# Binding a flavodoxin domain with a minibinder

Target, a flavodoxin domain-containing protein from Candidatus Borkfalkia: MEKTIVIYGSHYGTTKAYAERIAEALACPAVSVKQLKGNALAGCDTVIFGGGVYAGSIAGWRRAARRIVKARPRRVLLFACGLADPAKEKTQKEARMLFEKRLPDAMRALPVFCLRGGIDYAKLKVLHRAMMAMLMKLLKNKKDPSEEDRQLMQTYGKKADFFDPSAAQPVIDAAKE

Starting binder, 76 residues: DDDDFFSMEDFGEDTRRRLASLLRRVESSDDLAEAVDLLVELAEYSPNPEVIRRARALREARTIEELYERIKSFVL

Computed backbone of the complex, before any changes:
Amino acid sequence: MEKTIVIYGSHYGTTKAYAERIAEALACPAVSVKQLKGNALAGCDTVIFGGGVYAGSIAGWRRAARRIVKARPRRVLLFACGLADPAKEKTQKEARMLFEKRLPDAMRALPVFCLRGGIDYAKLKVLHRAMMAMLMKLLKNKKDPSEEDRQLMQTYGKKADFFDPSAAQPVIDAAKE
Amino acid sequence: DDDDFFSMEDFGEDTRRRLASLLRRVESSDDLAEAVDLLVELAEYSPNPEVIRRARALREARTIEELYERIKSFVL
């Protein structure tokens, strides 16, 4: 029987929620990278990692990448969870670049999926909250706001949840192949 | 440690008070140049040198549009 594990790094609960949904569908564990025991990847054929995106970084990826590279599982699937529109090529390219910068050449071109998360201003880390406040100041007088800009204005100071359970299905399907 | 952002709970009480003050001043300032300086000062508490460097580079933006795109890229 193929052994699978889902590992997640998260600054917000939506990355965890995606990880748990994927793990449930695959009947496998979902484990936070911070709680990942030293032998957890031993004997795993498939490792799925998902992390939240901030500030040009993927939460938990530095630690998870080290463990994955050492364990060399047969199959690795990656997902990034952020506020940017996952359908845009810029979002997909940036997510791929962020993952690949911590991988050896032999492990490049792994499947990378972009999922859209949520934000709860009451739970934001202090720098992220300050950056969002600054963003809103700049957006106040922008003459030509994009659709993304309008969504940011509509959700500022609120809890916004773009969690879409169906977006996890491509990751589940890829893991079953 | 691996986080690019940080929370006030990562620090002692005196530092938490200063971070809260910086955050409130960023949120309330009507002066964009002042707000950028406050934002950079807050970012310098990050344990990640890349975050500090990118925050400091915000001062190099020459237009409001460039500043906006740099901050948007930072959080999205």
């Amino acid at each position: 029987m193929e052994k699978t594990i889902v590992i997640y790094g998260s600054h917000y609960g939506t990355t965890k929620a995606y990880a748990e949904r994927i793990a449930e569908a695959l009947a496998c564990p979902a484990v936070s990278v911070k709680q990942l025991k030293g032998n957890a990847l031993a004997g795993c054929d498939t490792v799925i990692f998902g992390g939240g995106v901030y500030a040009g970084s993927i939460a938990g990826w530095r630690r998870a990448a080290r463990r994955i590279v050492k364990a060399r599982p047969r199959r690795v699937l990656l997902f990034a969870c952020g506020l940017a529109d996952p359908a845009k090529e810029k979002t997909q390219k940036e997510a791929r670049m962020l993952f690949e910068k911590r991988l050896p050449d032999a492990m490049r071109a792994l499947p990378v999926f972009c999922l859209r998360g949520g934000i709860d201003y009451a739970k934001l880390k202090v720098l992220h909250r300050a950056m969002m406040a600054m963003l809103m100041k700049l957006l106040k007088n922008k003459k030509d706001p994009s659709e993304e800009d309008r969504q940011l204005m509509q959700t500022y100071g609120k809890k916004a949840d773009f969690f879409d359970p169906s977006a996890a299905q491509p990751v589940i399907d890829a893991a079953k192949e | 440690d691996d986080d690019d952002f940080f929370s006030m709970e990562d620090f002692g009480e005196d530092t938490r008070r200063r971070l809260a003050s910086l955050l409130r001043r960023v949120e309330s300032s009507d002066d964009l140049a002042e707000a950028v300086d406050l934002l950079v000062e807050l970012a310098e508490y990050s344990p990640n040198p890349e975050v500090i460097r990118r925050a400091r580079a915000l001062r190099e933006a020459r237009t409001i549009e460039e500043l906006y795109e740099r901050i948007k890229s930072f959080v999205l």

The site centred on a target helix running from Val126 to Lys140, rich in methionine and leucine and flanked by charged residues. The binder's helices lay against it, while its acidic N-terminal loop reached toward the target's Tyr54, Arg63 and Lys125. Every structure, and every gain, loss or tie reported here, was computed rather than measured. Each variant was made by editing the incumbent, the best binder so far.

## 1. Asp3→Arg + Leu39→Ile + Leu42→Glu + Tyr68→Phe

This variant's predicted affinity was lower than that of the starting design. No reliable binding mode emerged. Arginine replaced an acid that had paired with target Lys125, and glutamate brought charge to a position facing target Val126 and Leu127. Either could have been costly, but the edits were not separated.

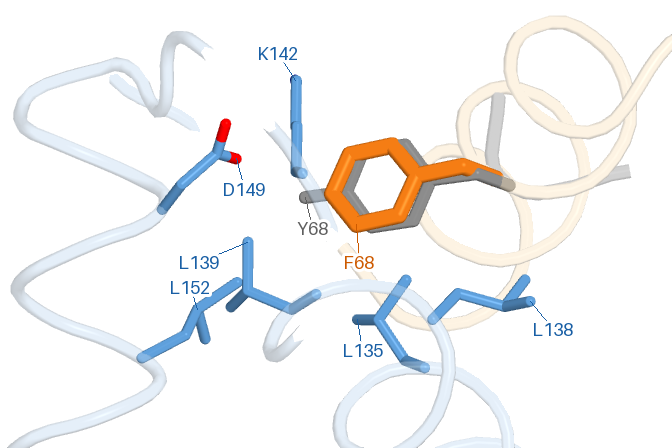
Tyr68→Phe near target Leu135, Leu138, Leu139 and Asp149, with the old side chain gray, the new one orange and target residues blue. Each close-up shows one of several predicted models, with close polar atoms joined by dashes; the text follows the consensus of the predictions, so the two can differ.

## 2. Val75→Ala

Upon Val75→Ala, the complex was predicted to form far more readily. Valine had touched target His128, Met131 and Met132, whereas alanine kept only Met131. Elsewhere, binder Phe5 gained backbone hydrogen bonds to target Val126 and Leu127. The smaller side chain may have let the binder settle more closely. This variant became the incumbent.

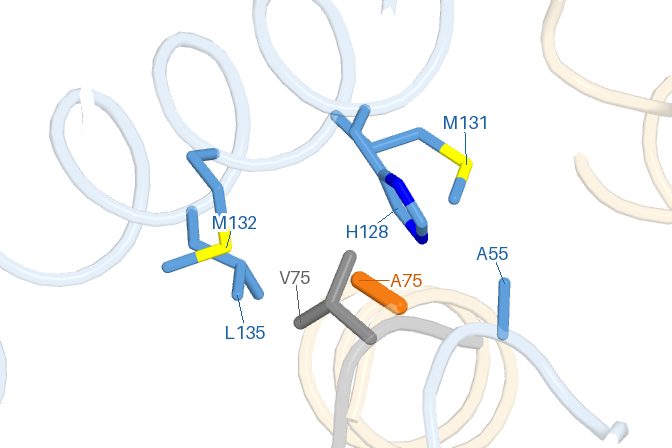
Val75→Ala beside target His128, Met131 and Met132.

## 3. Phe74→Leu

In the Phe74→Leu variant, the binder's modelled hold was essentially unchanged. Leucine rested against target Met131 as phenylalanine had, suggesting that this contact did not require a ring. The edit was not kept.

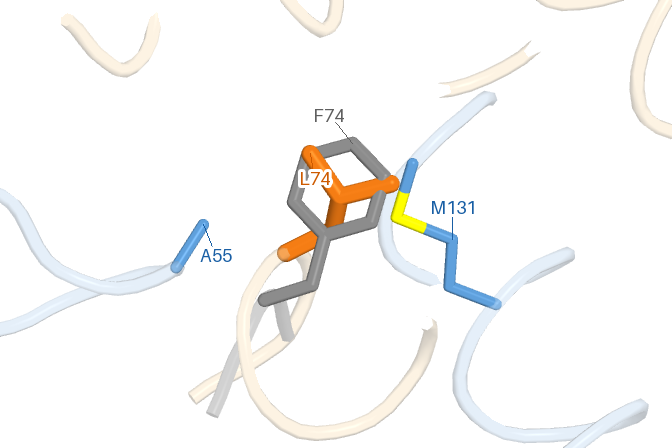
Phe74→Leu with target Ala55 and Met131.

## 4. Phe6→Leu + Ala43→Lys + Lys72→Arg + Leu76→Phe

Computed affinity fell far below the incumbent's, and the variant could not be placed reliably. Binder Ala43 had faced target Leu127, a poor neighbour for a long, charged lysine, and Leu76 had nestled against target Leu83, Met132 and Leu152. Crowding was plausible, though no single edit could be blamed.

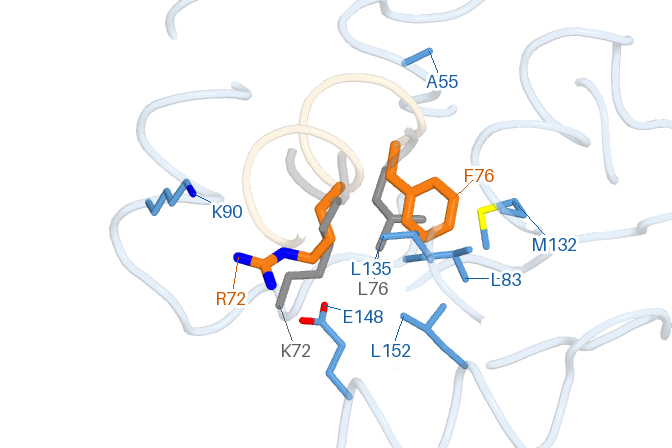
Leu76→Phe and Lys72→Arg, laid onto the earlier design's pose, near target Leu83, Met132, Glu148 and Leu152.

## 5. Asp2→Gln + Ser7→Asn + Leu42→Val + Tyr68→Phe

With these edits, the modelled complex formed about as readily as before. Hydrogen bonds from binder positions 2, 7 and 68 to target His11, Lys125 and Asp149, respectively, disappeared. Nonpolar contact largely survived, with Val42 meeting target Leu127 and Ala130, which may explain the tolerance. The incumbent stayed.

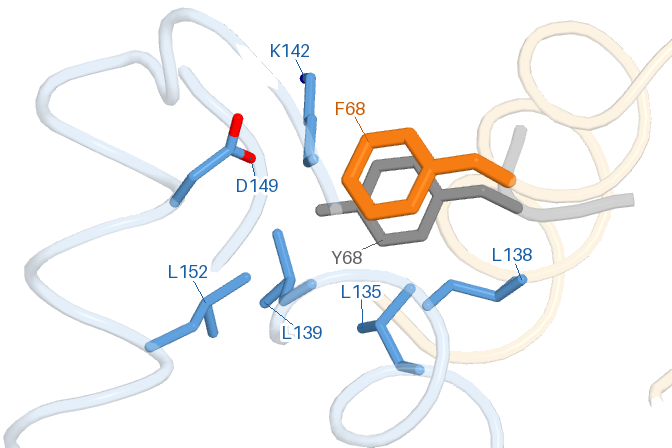
Tyr68→Phe among target Leu135, Leu138, Leu139 and Asp149.

## 6. Tyr68→Phe

The predicted hold on the target was about the same. Removing the hydroxyl ended the hydrogen bond to target Asp149, but the ring still lay against target Leu135, Leu138, Leu139 and Lys142. The ring therefore seemed to matter more than its polar tip. Tyrosine was retained.

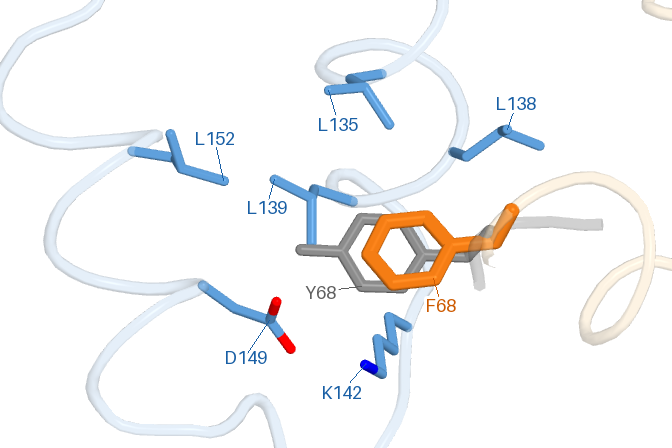
Tyr68→Phe with target Leu135, Leu138, Leu139, Lys142 and Asp149.

## 7. Lys72→Arg

The Lys72→Arg variant's predicted affinity was higher than the incumbent's. Arginine preserved the salt bridge to target Glu148, although it also approached the positive target Lys90. Its broad guanidinium group may have suited the carboxylate better, but the contacts did not clearly explain the gain. The edit was carried forward.

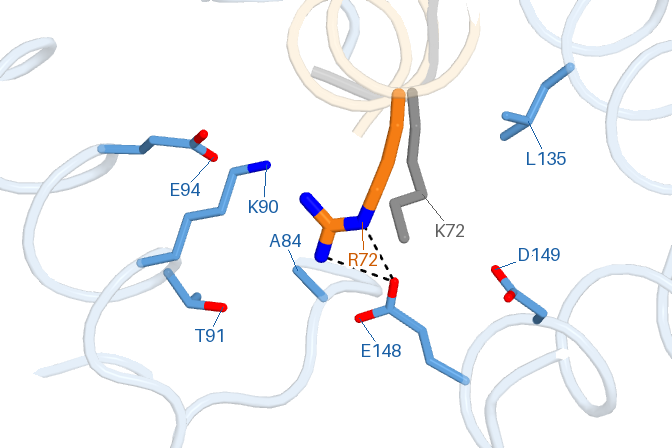
Lys72→Arg near target Lys90 and Glu148.

## 8. Ser7→Asp + Ile64→Glu + Glu69→Asp + Phe74→Leu

Upon these edits, the complex was expected to form more readily. Binder Asp7 made a salt bridge with target Lys125, where serine had offered a hydrogen bond, and Glu64 lay more fully against target Leu138 than isoleucine had. Binder Asp69 kept the pairing with target Lys90, and Leu74 the contact with target Met131. Better charge matching may have helped, but the credit belonged to the set, which was adopted whole.

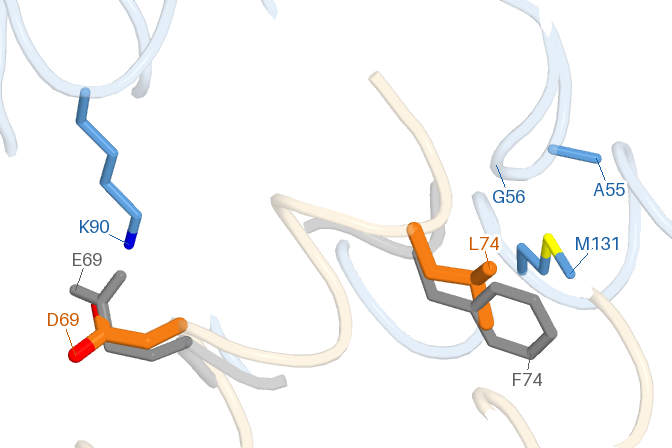
Phe74→Leu and Glu69→Asp with target Gly56, Lys90 and Met131.

## 9. Leu23→Glu

In this variant, the computed hold was little changed. Glutamate gained a salt bridge with target Arg129 and still touched target Val126, but lost leucine's contact with target Ala130. The polar gain perhaps offset the nonpolar loss. Leucine remained.

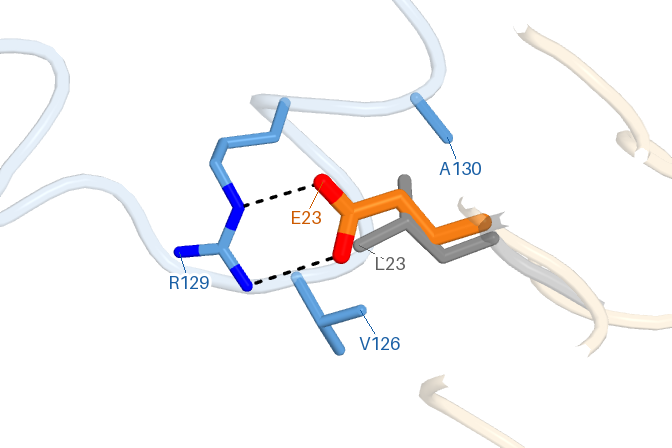
Leu23→Glu beside target Val126, Arg129 and Ala130.

## 10. Leu76→Phe

Predicted affinity was lower than the incumbent's. The binder's terminal leucine had fitted among target Leu83, Ala84, Met132, Leu135 and Leu152, whereas phenylalanine reached only Met132 and Leu152. The flat, rigid ring apparently suited this hollow less well than a branched chain. The edit was dropped.

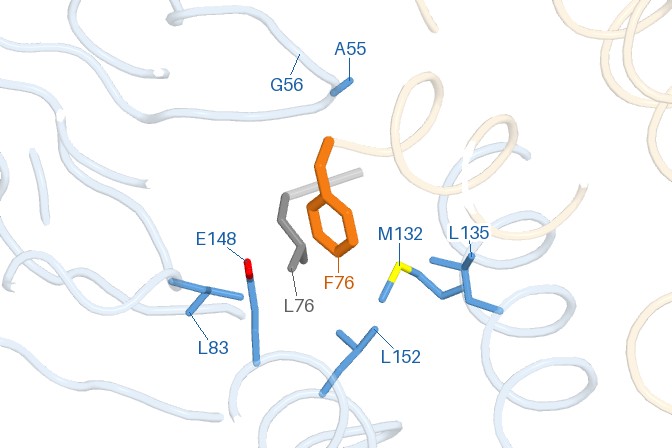
Leu76→Phe among target Leu83, Met132, Leu135 and Leu152.

## 11. Ala35→Val

Upon Ala35→Val, the modelled complex formed far more readily. Valine met the same target residues, Met134 and Lys137, and may have filled the space beside them better. The binder's N-terminal loop also gained contacts, Asp3 with target Arg63, Asp4 with Arg62 and Phe5 with Ile58, although Asp7 lost its salt bridge to Lys125. Local contacts alone did not explain so large a gain. This variant became the incumbent.

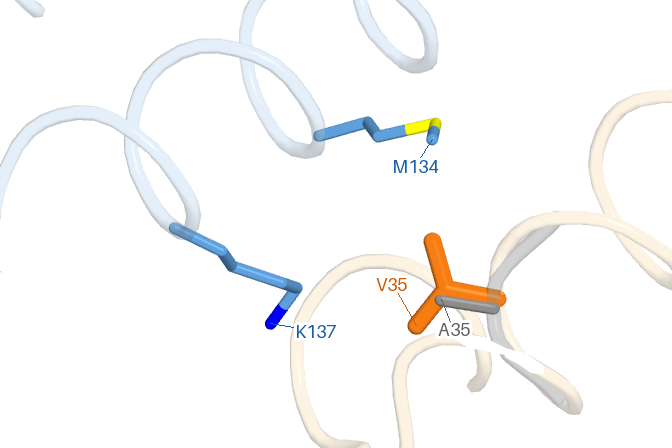
Ala35→Val against target Met134 and Lys137.

## 12. Asp3→Gln + Phe5→Leu + Val36→Ala + Arg72→Ser

The binder's predicted hold was far weaker. Neutral Gln3 no longer engaged target Arg62 or Arg63, and Leu5 lost the ring's contacts with target His11 and Ser57 through Ala59. Binder Ala36 only grazed target Met134, while Ser72 traded the salt bridge to target Glu148 for a hydrogen bond to Lys90. These losses could not be weighed separately, and the variant was discarded.

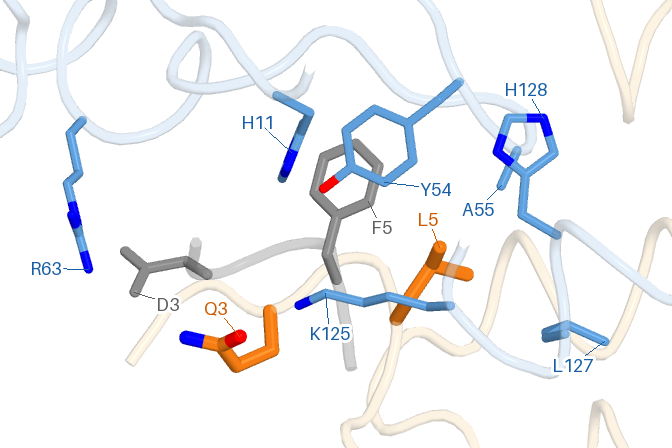
Phe5→Leu and Asp3→Gln near target His11, Tyr54, Arg63 and Lys125.

## 13. Ala75→Gln

The Ala75→Gln variant's computed affinity was far lower. Alanine had sat against target Met131 with its backbone hydrogen-bonded to target His128. Glutamine lost that bond and hardly reached Met131, and the binder shifted, loosening its N-terminal contacts with target Ala59, Gly60 and Arg62. Together with the valine result, this suggested room for only a small side chain. Alanine stayed.

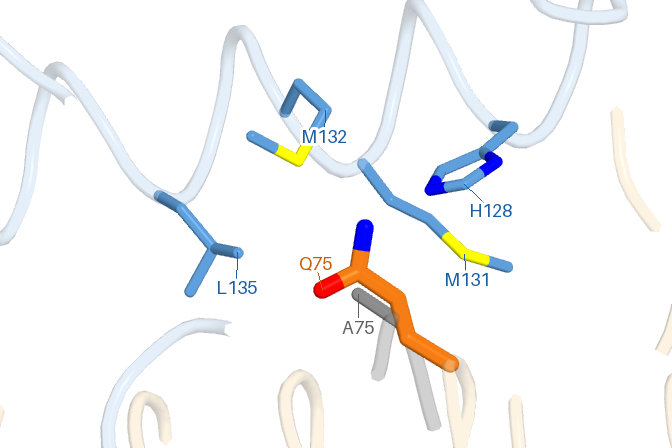
Ala75→Gln near target His128, Met131 and Met132, with the old binder laid onto the new pose.

## 14. Phe5→Leu

Upon Phe5→Leu, the complex was predicted to form far less readily. The ring had lain among target His11, Tyr54, Ser57, Ile58, Ala59 and Lys125, but leucine touched only Ala55 and Lys125. Binder Asp3 also lost its bonds to target Arg62 and Arg63. The ring thus seemed to anchor the surrounding loop, and it was retained.

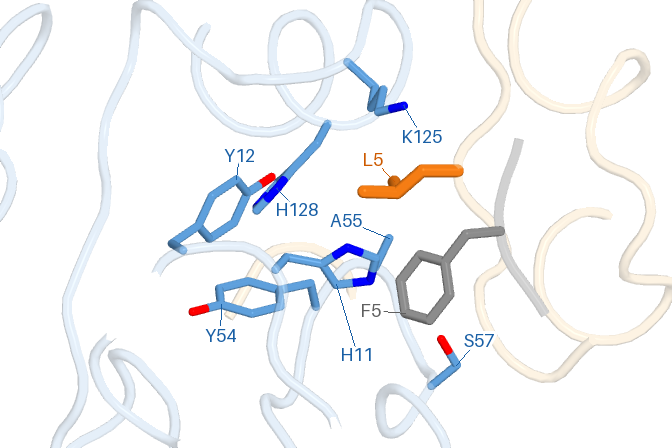
Phe5→Leu near target His11, Tyr54, Ser57 and Lys125.

## 15. Asp7→Tyr + Glu50→Asp + Glu64→Asp + Tyr68→Trp

In this variant, the modelled hold was far weaker. Binder Tyr7 lost the hydrogen bond to the backbone of target Val126, and the shorter Asp64 no longer reached target Leu138. Binder Trp68 still covered the target's leucines, without tyrosine's hydrogen bonds, and Asp50 still paired with target Lys101. N-terminal contacts also slipped, but the responsible edit was unclear. The incumbent stood.

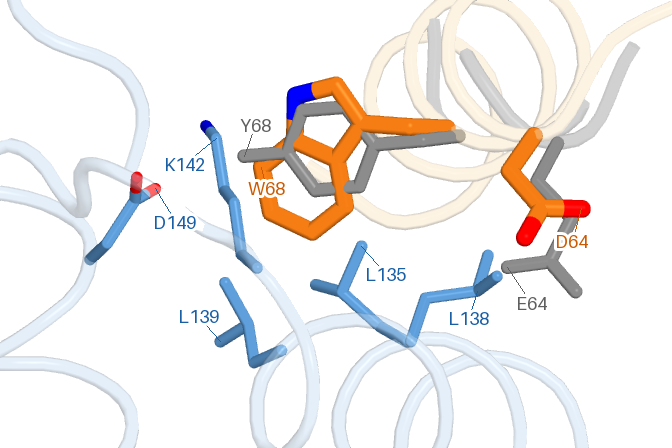
Tyr68→Trp and Glu64→Asp near target Leu135, Leu138, Lys142 and Asp149.

## 16. Phe5→Arg + Leu42→Gln + Arg54→Leu + Glu64→Arg

Predicted affinity was far below the incumbent's, with no dependable model of the complex. Arginine displaced the binder's Phe5 ring and brought positive charge toward target Lys125, while leucine at binder position 54 could not replace the salt bridge to target Glu94. Losing the ring was a likely contributor, given variant 14, but was not isolated here. None of the edits was kept.

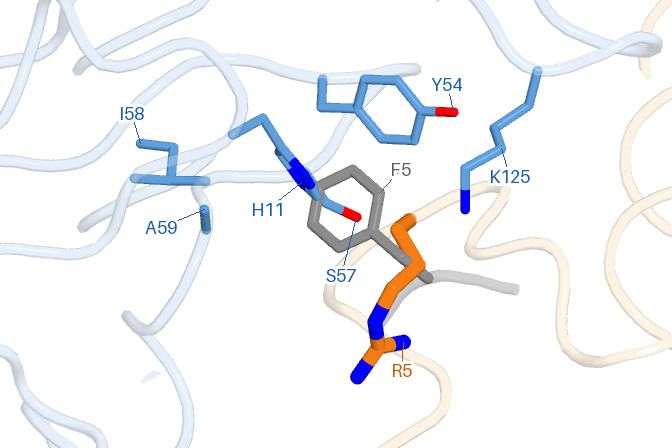
Phe5→Arg near target His11, Tyr54, Ile58 and Lys125.

## 17. Ser28→Asp

Upon Ser28→Asp, the computed complex formed about as readily. Both side chains merely brushed target Lys137, and aspartate made no salt bridge. This position was probably too peripheral for the added charge to count, and serine remained.

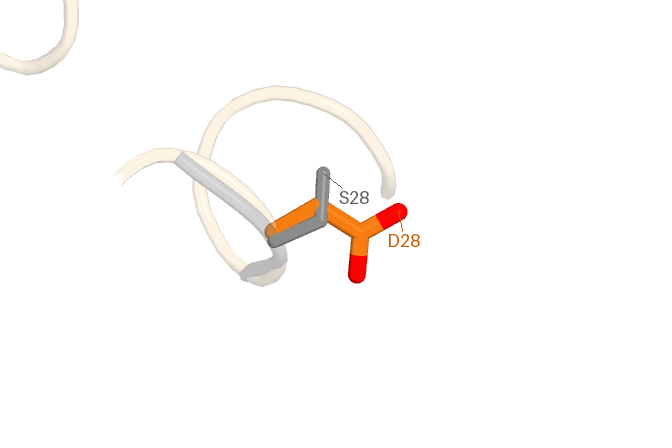
Ser28→Asp, with no target residue close enough to be drawn.

## 18. Asp7→Met

The binder's predicted hold was far weaker. Aspartate had lain against target Lys125 and hydrogen-bonded to the backbone of target Val126, whereas methionine lost that bond and scarcely touched the lysine. Binder Asp3 and Phe5 lost contacts too. A short polar side chain here apparently helped to position the loop, and the edit was rejected.

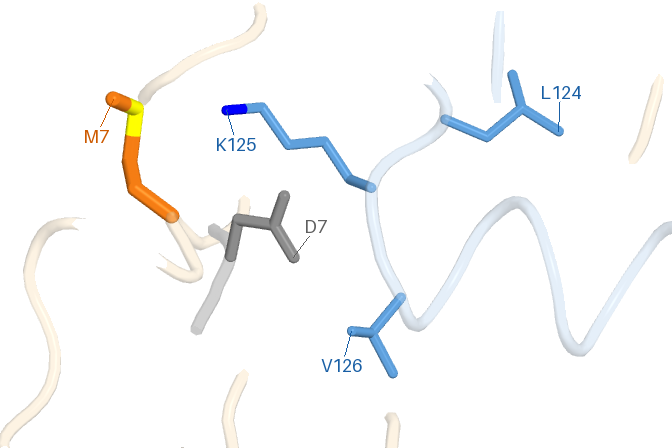
Asp7→Met beside target Leu124, Lys125 and Val126.

## The final design

The best design was variant 11, predicted to bind far better than the start. It carried Ser7→Asp + Ala35→Val + Ile64→Glu + Glu69→Asp + Lys72→Arg + Phe74→Leu + Val75→Ala.

Final binder: DDDDFFDMEDFGEDTRRRLASLLRRVESSDDLAEVVDLLVELAEYSPNPEVIRRARALREARTEEELYDRIRSLAL

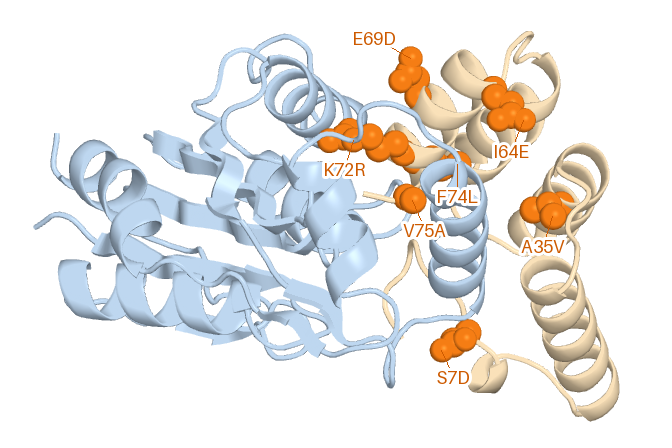
The final complex, with the target pale blue, the binder pale orange and side chains that differ from the start as orange spheres.

## What the target wanted

Along the target's methionine-rich helix, the predictions favored nonpolar side chains of well-matched size: valine at binder position 35 against Met134, alanine at 75 against Met131, and leucine at 76 in the hollow by Met132 and Leu152. Tyrosine or phenylalanine served at 68 over the target's leucines, and leucine or phenylalanine at 74. Arginine was preferred to lysine at 72, opposite target Glu148.

In the binder's N-terminal loop, they favored phenylalanine at 5 beside target Tyr54 and a short polar residue at 7 near target Lys125. Acids at 3 and 4 faced target Arg62 and Arg63, though their value was never tested alone.

The clearest things to avoid, by prediction, were leucine at 5, methionine at 7, anything bulky at 75 and phenylalanine at 76. Adding negative charge at binder position 23 or 28 brought no computed benefit.